# An antibody Fv against a putative regulatory protein from Salsuginibacillus

The target is B0H94_103155, a putative regulatory protein from Salsuginibacillus, and the sequence used here may be one domain of it.

Target sequence: MNEKPINLGFGNMMPPGRIVSIVNSDSAPTKRLIQEARDRKMLIDVTNGRKTRSIILADSDHVILSAIQPETVAQRLHTTDEEE

The binder is an antibody Fv, with residues numbered sequentially along each chain.

Starting heavy and light chains: VH: EVQLQESGPSLVKPSQTLSLTCSVTGDSVSVNGWSWIRKFPGNKLEYMGYINPLGKTYYHPSLKSRISITRDTSKNQYYLQLNSVTTEDTATYYCASTNFDVWGAGTTVTVSS VL: DIVLTQSPATLSVTPGDSVSLSCRASQSVRDDLHWYQQKSHESPRLLIKYADERVSGIPSRFSGSGSGTDFTLSINSVETEDFGMYFCQQVYDSPFTFGGGTKLEIK

In silico complex, binder last:
Amino acid sequence: MNEKPINLGFGNMMPPGRIVSIVNSDSAPTKRLIQEARDRKMLIDVTNGRKTRSIILADSDHVILSAIQPETVAQRLHTTDEEE
Amino acid sequence: EVQLQESGPSLVKPSQTLSLTCSVTGDSVSVNGWSWIRKFPGNKLEYMGYINPLGKTYYHPSLKSRISITRDTSKNQYYLQLNSVTTEDTATYYCASTNFDVWGAGTTVTVSS
Amino acid sequence: DIVLTQSPATLSVTPGDSVSLSCRASQSVRDDLHWYQQKSHESPRLLIKYADERVSGIPSRFSGSGSGTDFTLSINSVETEDFGMYFCQQVYDSPFTFGGGTKLEIK
């Protein structure tokens, strides 16, 4: 099991064991999911103004927006592929 | 519903520090990302930088040595500090959400003796 | 830095005309390009995000197209409230940059 934090973009690191699911941003109903998290102050946007590619659901009920492709996030769960 | 309002001096002398405040209402400053953008005379826009919900910052490389963006969650405000200003820093300064869907009205700052 | 070149610098039209505004990037920005309107004494207003996604509340006469290096904002049947400045912005790579603007004015 990979125990090292994974990079969600720009050095925003997350312990992999805290991830419940990784949702593609093109999946319906992503707009409602994001807005509901924002309304409850549970949204963490680490896209740094770039297009959201991944929506990451954490075990704390936080919703994290990343500019990293969902496949790339999944690959990082299996390796220590650290960039930037 | 979310509203941003810039405040600060309209006149700053060269070599001084420009300090601006963005007051946020309708959202918490700690749960979103926030940007500063400026518009020079002649309609040229420059993205200056941002602070994300985790408190990490990014600054335009040309400003990196003199810019600071910070926030105060208790006041629901975030701030721009630009050191060692020159007349070339004369501009209208805007605060905006990081996804650019909400902007403040802008505040014009003149750098002059 | 990625340079965005907007053309024309000024576009003079009569209400009812349809127009196209160009934004060209110095390198590919994929679809990571936004369009803004700014009227006198107002802040920028986001019209189109990610090349072709119209923002909620923006009239359907505004549309965006393009990808890579060549982008177009189209306004079908210009209305009197549409006159003002239009800017493109790339959000593909840091630092984010804006085009020089196109002024849309009444003929």

The site on the target combines strand residues Asn12, Leu43, Ile44, Asp45 and Arg53 with loop residues Phe10, Gly11, Lys41 and the stretch from Val46 to Lys51. At the start, the heavy chain lies against Gly11, Lys41 and the segment around Ile44, while the light chain faces basic Arg50, Lys51 and Arg53. Both chains touch the target's Asn48.

Every structure and outcome here is computed, and none has been measured. Each mutant is built from and compared with the current lead, the best design up to that point.

## The heavy chain at Asn48 and Asn12

Alanine in place of heavy-chain Ser28, together with valine in place of heavy-chain Tyr50, increases the predicted affinity for the target. Ser28 only grazes the target's Lys41, and the alanine makes no lasting contact. Tyr50 packs against the target's Asn48 and hydrogen-bonds to it, whereas valine keeps just the packing. A compact side chain may fit better here, although this pair alone cannot show which mutation matters. Both are carried forward in the current lead.

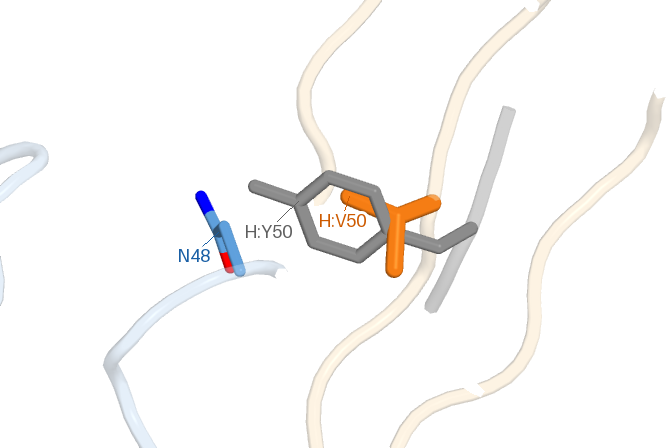
Valine in place of heavy-chain Tyr50 beside the target's Asn48, with the old side chain gray, the new one orange and target residues blue. Throughout, dashed lines are the polar contacts of just the one model drawn; the description keeps to bonds found in a majority of the models.

Proline in place of heavy-chain Asn52 sends the predicted affinity sharply down. The asparagine, in CDR-H2, hydrogen-bonds to the target's Asn12, and the mutant cannot be placed on the target with confidence. Proline lacks the side-chain amide and restricts the backbone directly before heavy-chain Pro53, so the cause could be the missing bond, a distorted loop or both. The current lead keeps Asn52.

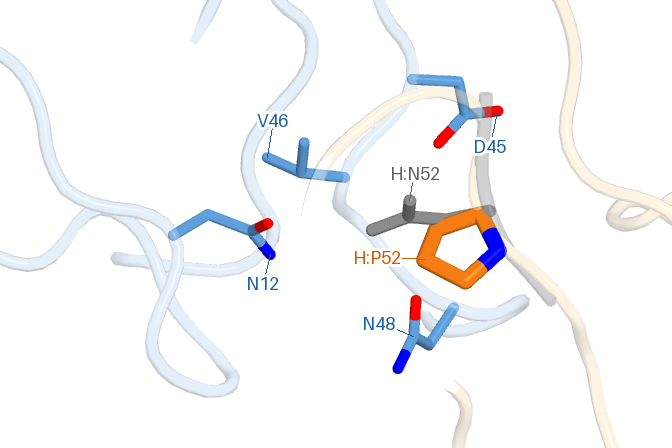
Proline in place of heavy-chain Asn52, with the target's Asn12, Asp45, Val46 and Asn48.

Tyrosine in place of heavy-chain Val50 probably makes a worse binder, by the computed comparison. The hydrogen bond to the target's Asn48 returns alongside the packing, while heavy-chain Tyr58 loses its packing against the target's Phe10. This reversal isolates position 50 and shows that valine is preferred in the models, so it stays. Presumably the hydrogen bond does not repay the cost of accommodating the ring.

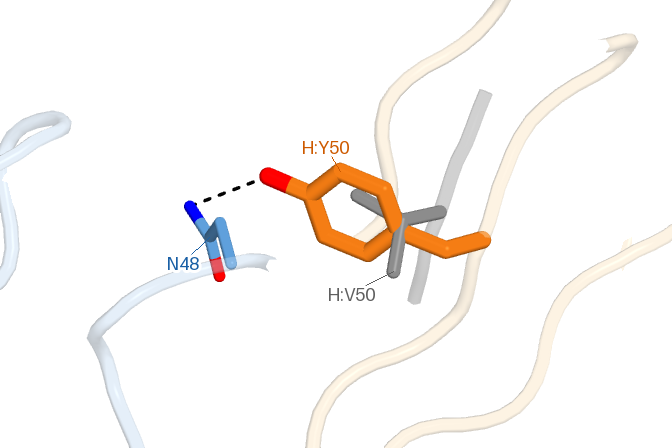
Tyrosine in place of heavy-chain Val50, next to the target's Asn48.

The binder bearing tyrosine in place of heavy-chain Val50 and serine in place of heavy-chain Thr98 is predicted to fall far short of the current lead. Val50 packs on the target's Asn48, and Thr98, in CDR-H3, hydrogen-bonds to the backbone of the target's Gly49. The mutant has no reliable pose and is dropped. Serine retains a hydroxyl but lacks the methyl group that helps orient it, which may add to the tyrosine's known penalty.

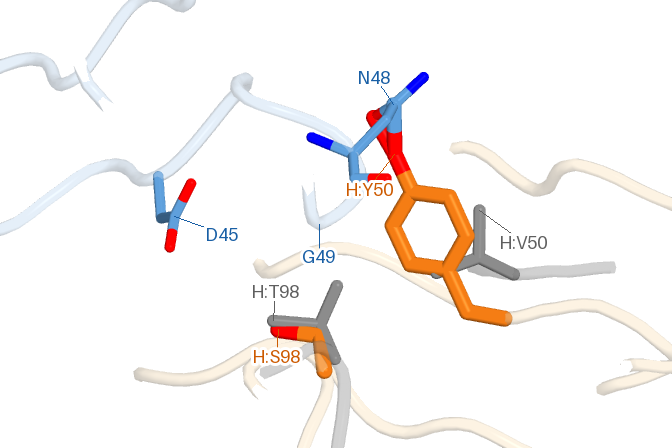
Serine in place of heavy-chain Thr98 and tyrosine in place of heavy-chain Val50, with the target's Asp45, Asn48 and Gly49.

## Between Phe10 and the Asn48 loop

With tyrosine in place of light-chain Phe96, modelled binding comes out stronger than for the current lead. The phenylalanine, in CDR-L3, packs on the target's Asn48, Gly49 and Arg50. Tyrosine still packs on Asn48 and Arg50 and adds a hydrogen bond to the Asn48 backbone, though heavy-chain Tyr58 slips off the target's Phe10. The only chemical difference is a hydroxyl, and the likely benefit is that it finds a backbone partner while the ring goes on packing. Tyr96 joins the current lead.

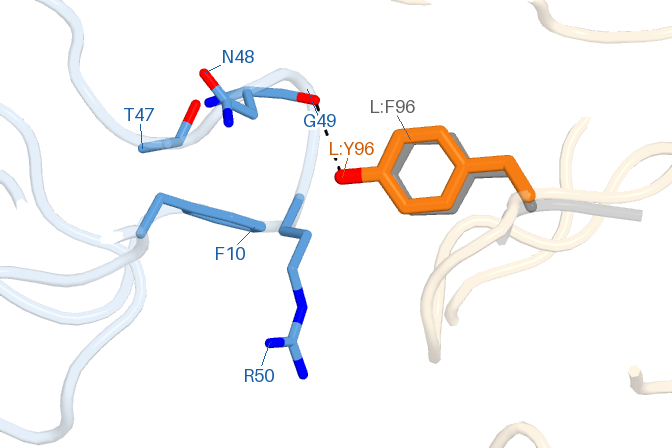
Tyrosine in place of light-chain Phe96, with the target's Phe10, Thr47, Asn48, Gly49 and Arg50.

Aspartate in place of heavy-chain Tyr58 greatly decreases the predicted affinity. By now this CDR-H2 tyrosine only brushes the target's Phe10 and Asn48, and the aspartate actually packs on Phe10, so the contacts alone do not explain the loss. One possibility is that a carboxylate gives up water there and gets only a nonpolar ring in return. Tyr58 stays.

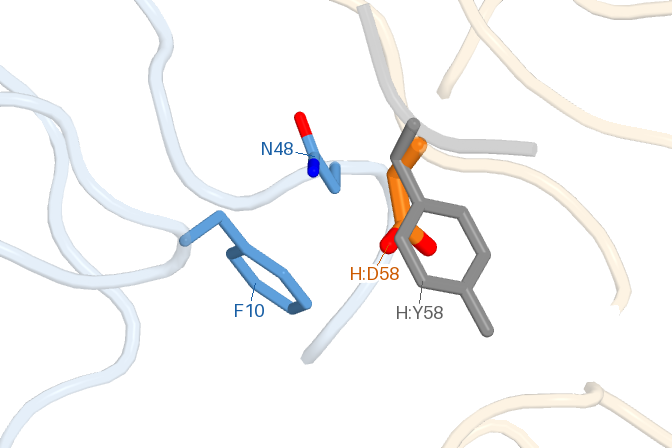
Aspartate in place of heavy-chain Tyr58, near the target's Phe10 and Asn48.

For tryptophan in place of heavy-chain Val31 combined with aspartate in place of heavy-chain Tyr58, predicted affinity is far down. Val31, in CDR-H1, just reaches the target's Lys41 and Leu43, whereas tryptophan packs on Lys41. Asp58 again replaces the tyrosine's glancing contacts with packing on the target's Phe10, and heavy-chain Leu54 gains contact with the target's Val46. Because the aspartate alone does so much damage, the result says little about tryptophan. The pair is set aside.

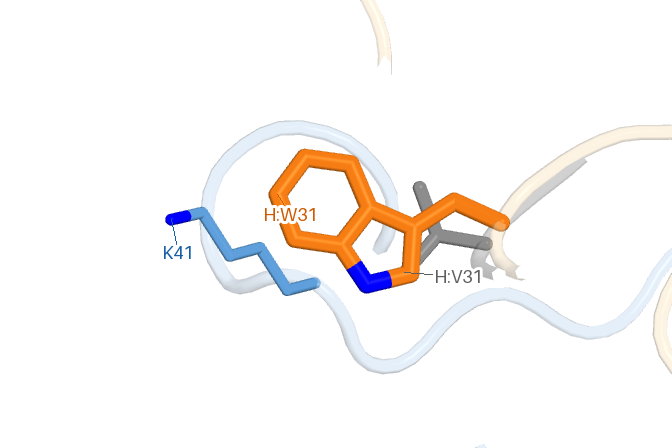
Tryptophan in place of heavy-chain Val31, beside the target's Lys41.

## CDR-H2 and the light-chain loops

Tyrosine in place of heavy-chain Val50 with glycine in place of heavy-chain Lys56 is expected to give a much worse binder. In the current lead, Val50 rests on the target's Asn48 and Lys56 lies along the target's Gly11 and Asn12. No dependable pose emerges for the mutant, which is not kept. Glycine removes a packing side chain and may loosen the loop, but its effect here is entangled with the tyrosine's.

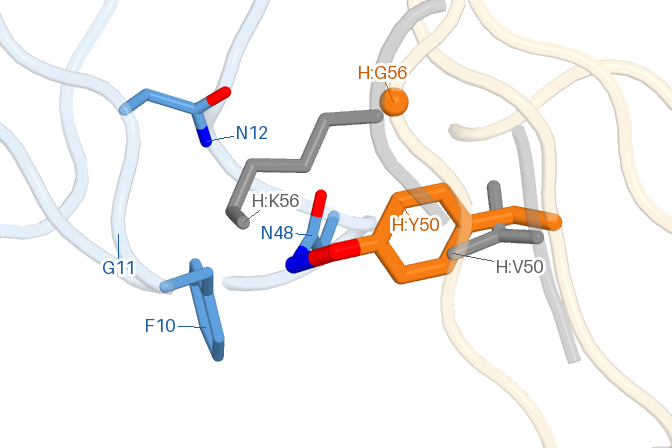
Tyrosine in place of heavy-chain Val50 and glycine in place of heavy-chain Lys56, with the target's Phe10, Gly11, Asn12 and Asn48.

The binder bearing proline in place of heavy-chain Asn52 and isoleucine in place of heavy-chain Pro53 badly underperforms the current lead in the prediction. The original pair hydrogen-bonds to the target's Asn12 and packs on its Ile44 and Asp45, while the mutant's placement is uncertain. Avoiding consecutive prolines therefore does not rescue Pro52, and isoleucine cannot be judged separately. Both original residues remain.

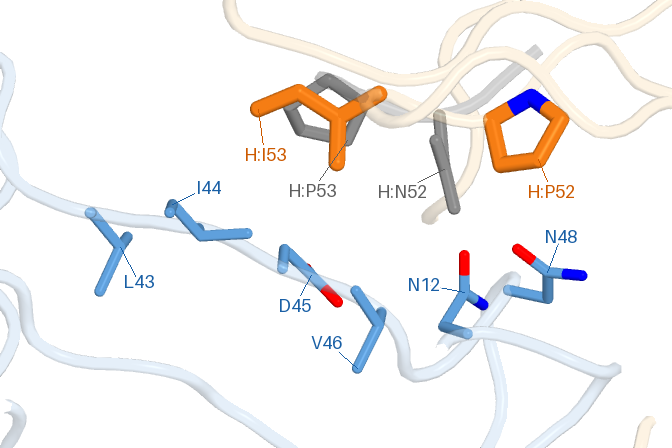
Proline in place of heavy-chain Asn52 and isoleucine in place of heavy-chain Pro53, with the target's Asn12, Leu43 to Val46, and Asn48.

With methionine in place of heavy-chain Asn52 and tyrosine in place of light-chain Val91, computed binding comes out far weaker. Again there is no trustworthy pose, and neither mutation is kept. Methionine cannot reproduce the amide's hydrogen bond to the target's Asn12, and a ring may crowd the spot where Val91 lightly touches the target's Gly49 and Arg50. Every replacement of Asn52 has fared badly, which suggests its amide matters, though this mutant does not isolate it.

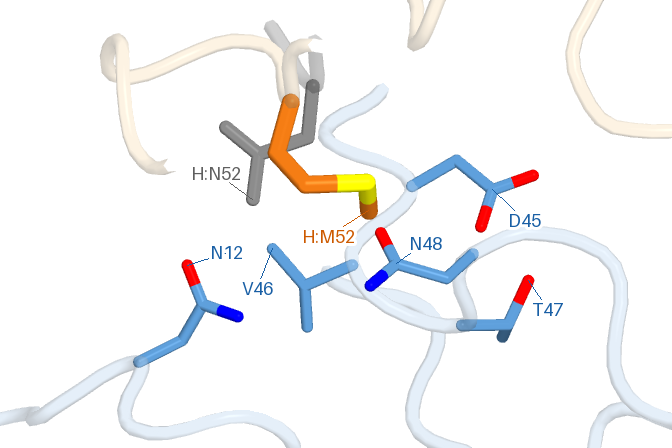
Methionine in place of heavy-chain Asn52, laid onto the earlier design's pose, with the target's Asn12 and Asp45 to Asn48.

Phenylalanine in place of heavy-chain Val50, along with serine in place of light-chain Tyr50, greatly reduces the predicted affinity. The phenylalanine packs on the target's Phe10 as well as Asn48, while the serine all but loses the tyrosine's packing on the target's Lys51.

The surrounding contacts shift too. Heavy-chain Phe100 and light-chain His34 engage the target's Gly49, and light-chain Asp31 gains a salt bridge to the target's Arg53. Meanwhile heavy-chain Pro53 leaves the target's Asp45, and heavy-chain Thr98 loses its bond to the Gly49 backbone. The new contacts evidently do not compensate, and either mutation could be responsible. The current lead is unchanged.

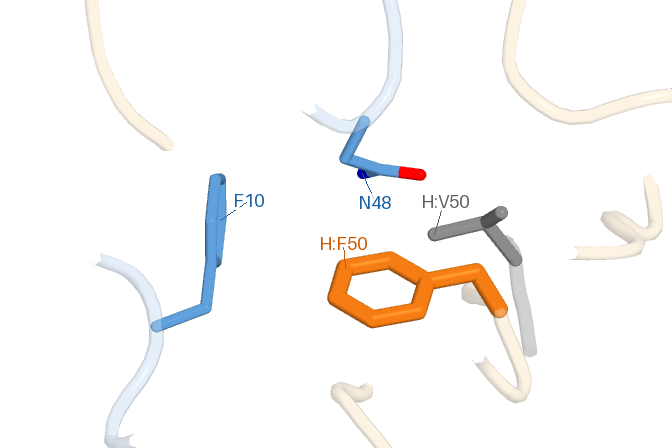
Phenylalanine in place of heavy-chain Val50, with the target's Phe10 and Asn48.

## Ile44 and the flanks of the site

Phenylalanine in place of heavy-chain Leu54 brings the predicted affinity down. Leucine packs on the target's Ile44, and the ring extends that contact to the target's Asn12 and Val46. Broader contact does not account for a loss, but a flat, rigid ring may suit this small aliphatic patch less well than a branched chain. Leu54 is retained.

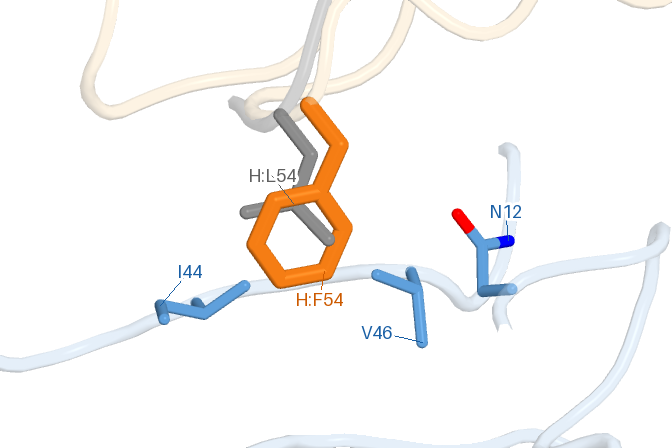
Phenylalanine in place of heavy-chain Leu54, with the target's Asn12, Ile44 and Val46.

Arginine in place of light-chain Ser94 with phenylalanine in place of light-chain Tyr96 is predicted to make a much worse binder. Ser94 only skims the target's Phe10, while Tyr96 bonds to the backbone of the target's Asn48 and packs on Asn48 and Arg50. The mutant has no convincing pose and is discarded. It gives up a hydroxyl already seen to help, and the arginine may compound this by bringing bulk and positive charge to a basic surface.

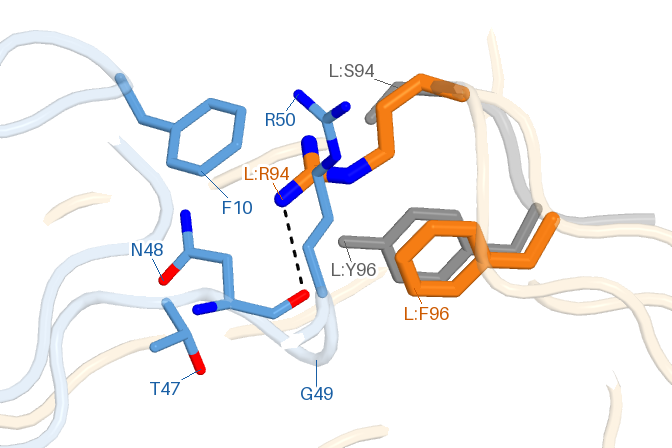
Arginine in place of light-chain Ser94 and phenylalanine in place of light-chain Tyr96, with the target's Phe10 and Thr47 to Arg50.

The binder bearing tryptophan in place of heavy-chain Val31 and histidine in place of light-chain Tyr92 outperforms the current lead in the prediction. Tryptophan turns the valine's marginal contact with the target's Lys41 and Leu43 into packing on Lys41. Histidine only grazes the target's Arg50, where Tyr92 makes a backbone hydrogen bond. An indole against a lysine is a plausible source of the gain, but neither mutation is tested alone. Both enter the current lead.

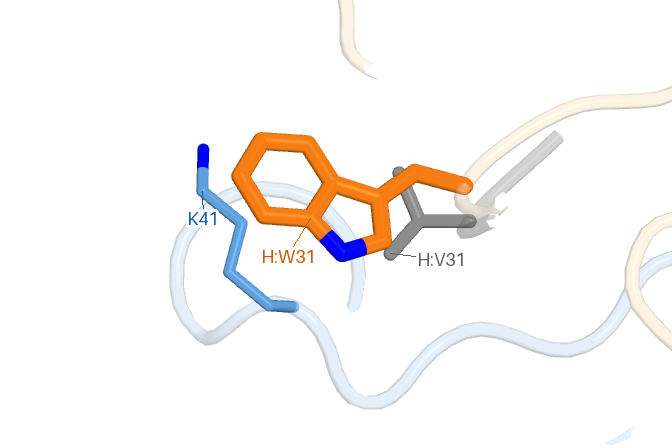
Tryptophan in place of heavy-chain Val31, drawn with the target's Lys41.

With glutamine in place of heavy-chain Leu54, predicted binding comes out much weaker. The packing on the target's Ile44 disappears, leaving only a faint touch on its Asn12. Across the interface, light-chain Asp32 also loses a salt bridge to the target's Arg53. A polar amide is probably a poor partner for this hydrophobic patch, and leucine stays.

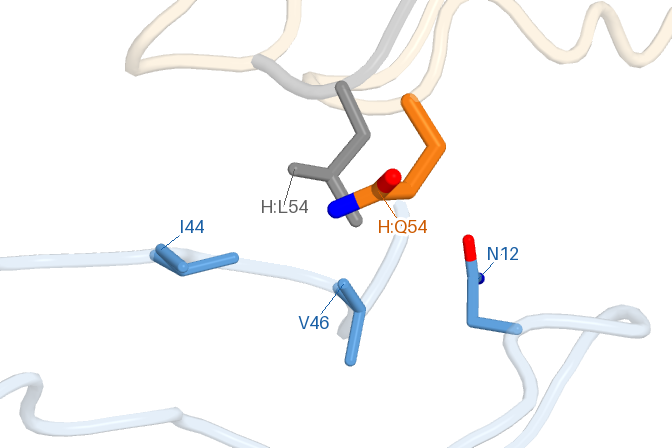
Glutamine in place of heavy-chain Leu54, with the target's Asn12, Ile44 and Val46.

Phenylalanine in place of heavy-chain Leu54, now in the lead carrying heavy-chain Trp31 and light-chain His92, steeply decreases the predicted affinity. The ring keeps leucine's contact with the target's Ile44 and adds Val46, and heavy-chain Pro53 also comes to pack on Ile44. These contacts offer no explanation for the drop, and the mutant is dropped. Taken with glutamine, the result suggests that shape matters here as well as hydrophobicity.

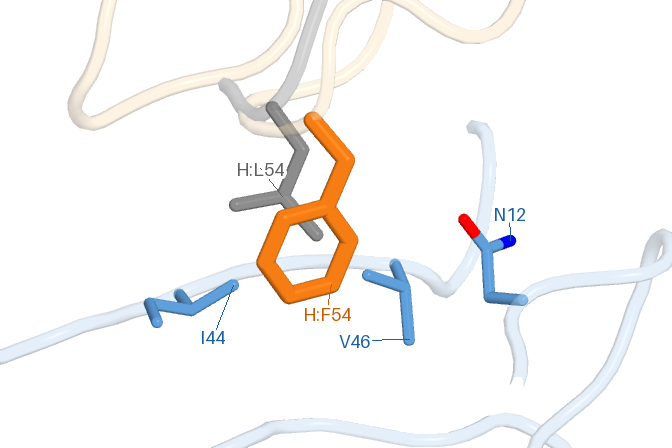
Phenylalanine in place of heavy-chain Leu54, drawn with the target's Asn12, Ile44 and Val46.

For glycine in place of heavy-chain Lys56, predicted affinity is sharply down. Lysine packs on the target's Gly11, and glycine holds no stable contact. This time the mutation stands alone, so it is costly even without tyrosine at heavy-chain position 50. Lost packing or a more flexible CDR-H2 could be the reason, and the lysine is kept.

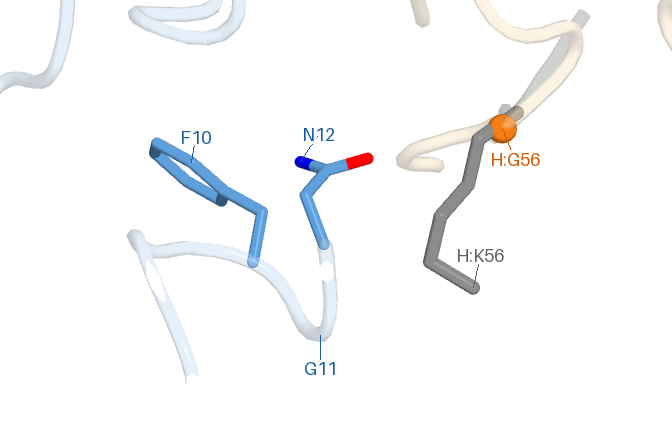
Glycine in place of heavy-chain Lys56, near the target's Phe10, Gly11 and Asn12.

Tyrosine in place of heavy-chain Val50 together with phenylalanine in place of heavy-chain Leu54 is expected to give a far worse binder. The current lead packs these positions on the target's Asn48 and Ile44 respectively, whereas the mutant cannot be positioned reliably. Each ring is unfavorable alone, and combining them brings no rescue. Neither is adopted.

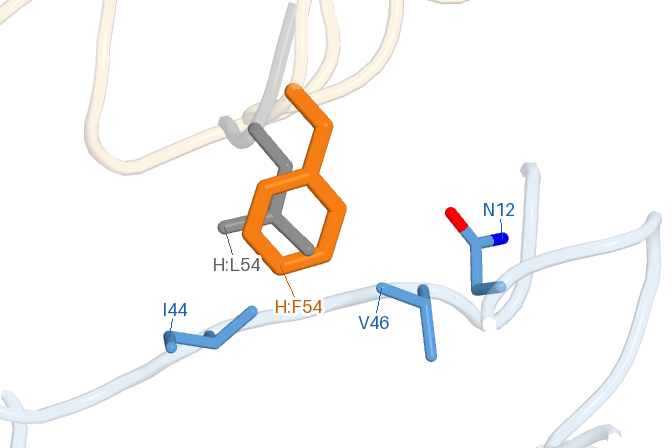
Phenylalanine in place of heavy-chain Leu54, shown with the target's Asn12, Ile44 and Val46.

## The interface as a whole

The best design carries heavy-chain Ala28, Trp31 and Val50 with light-chain His92 and Tyr96. It is predicted to bind far better than the starting Fv, with moderate confidence in the modelled interface.

Final heavy and light chains: VH: EVQLQESGPSLVKPSQTLSLTCSVTGDAVSWNGWSWIRKFPGNKLEYMGVINPLGKTYYHPSLKSRISITRDTSKNQYYLQLNSVTTEDTATYYCASTNFDVWGAGTTVTVSS VL: DIVLTQSPATLSVTPGDSVSLSCRASQSVRDDLHWYQQKSHESPRLLIKYADERVSGIPSRFSGSGSGTDFTLSINSVETEDFGMYFCQQVHDSPYTFGGGTKLEIK

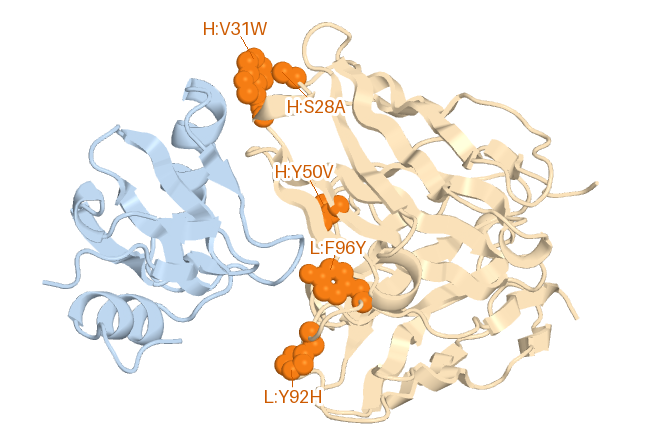
The whole final complex, with the target pale blue, the binder pale orange and the side chains that differ from the start as orange spheres.

At the target's Asn48, the predictions favor a compact valine at heavy-chain position 50 and a tyrosine at light-chain position 96 that bonds to the backbone. Along CDR-H2, they favor the amide of Asn52 facing the target's Asn12, the branched aliphatic Leu54 on Ile44, and the long side chain of Lys56 over Gly11. Heavy-chain Pro53 packs on the target's Asp45, and heavy-chain Trp31 on its Lys41, though the tryptophan's benefit is seen only together with light-chain His92.

On the basic side, light-chain Asp31 and Asp32 pair with the target's Lys51 and Arg53, and light-chain Tyr50 packs on Lys51. Those aspartates are never varied, nor is light-chain Arg30, which still sits near the like charge of Arg53.

In the heavy chain, the predictions argue against aromatic rings at positions 50 and 54, proline at 52, glutamine at 54, glycine at 56 and aspartate at 58. Several of those mutations add contacts and still lose ground, so the models appear to reward side chains matched in shape and polarity over those that simply touch more of the target.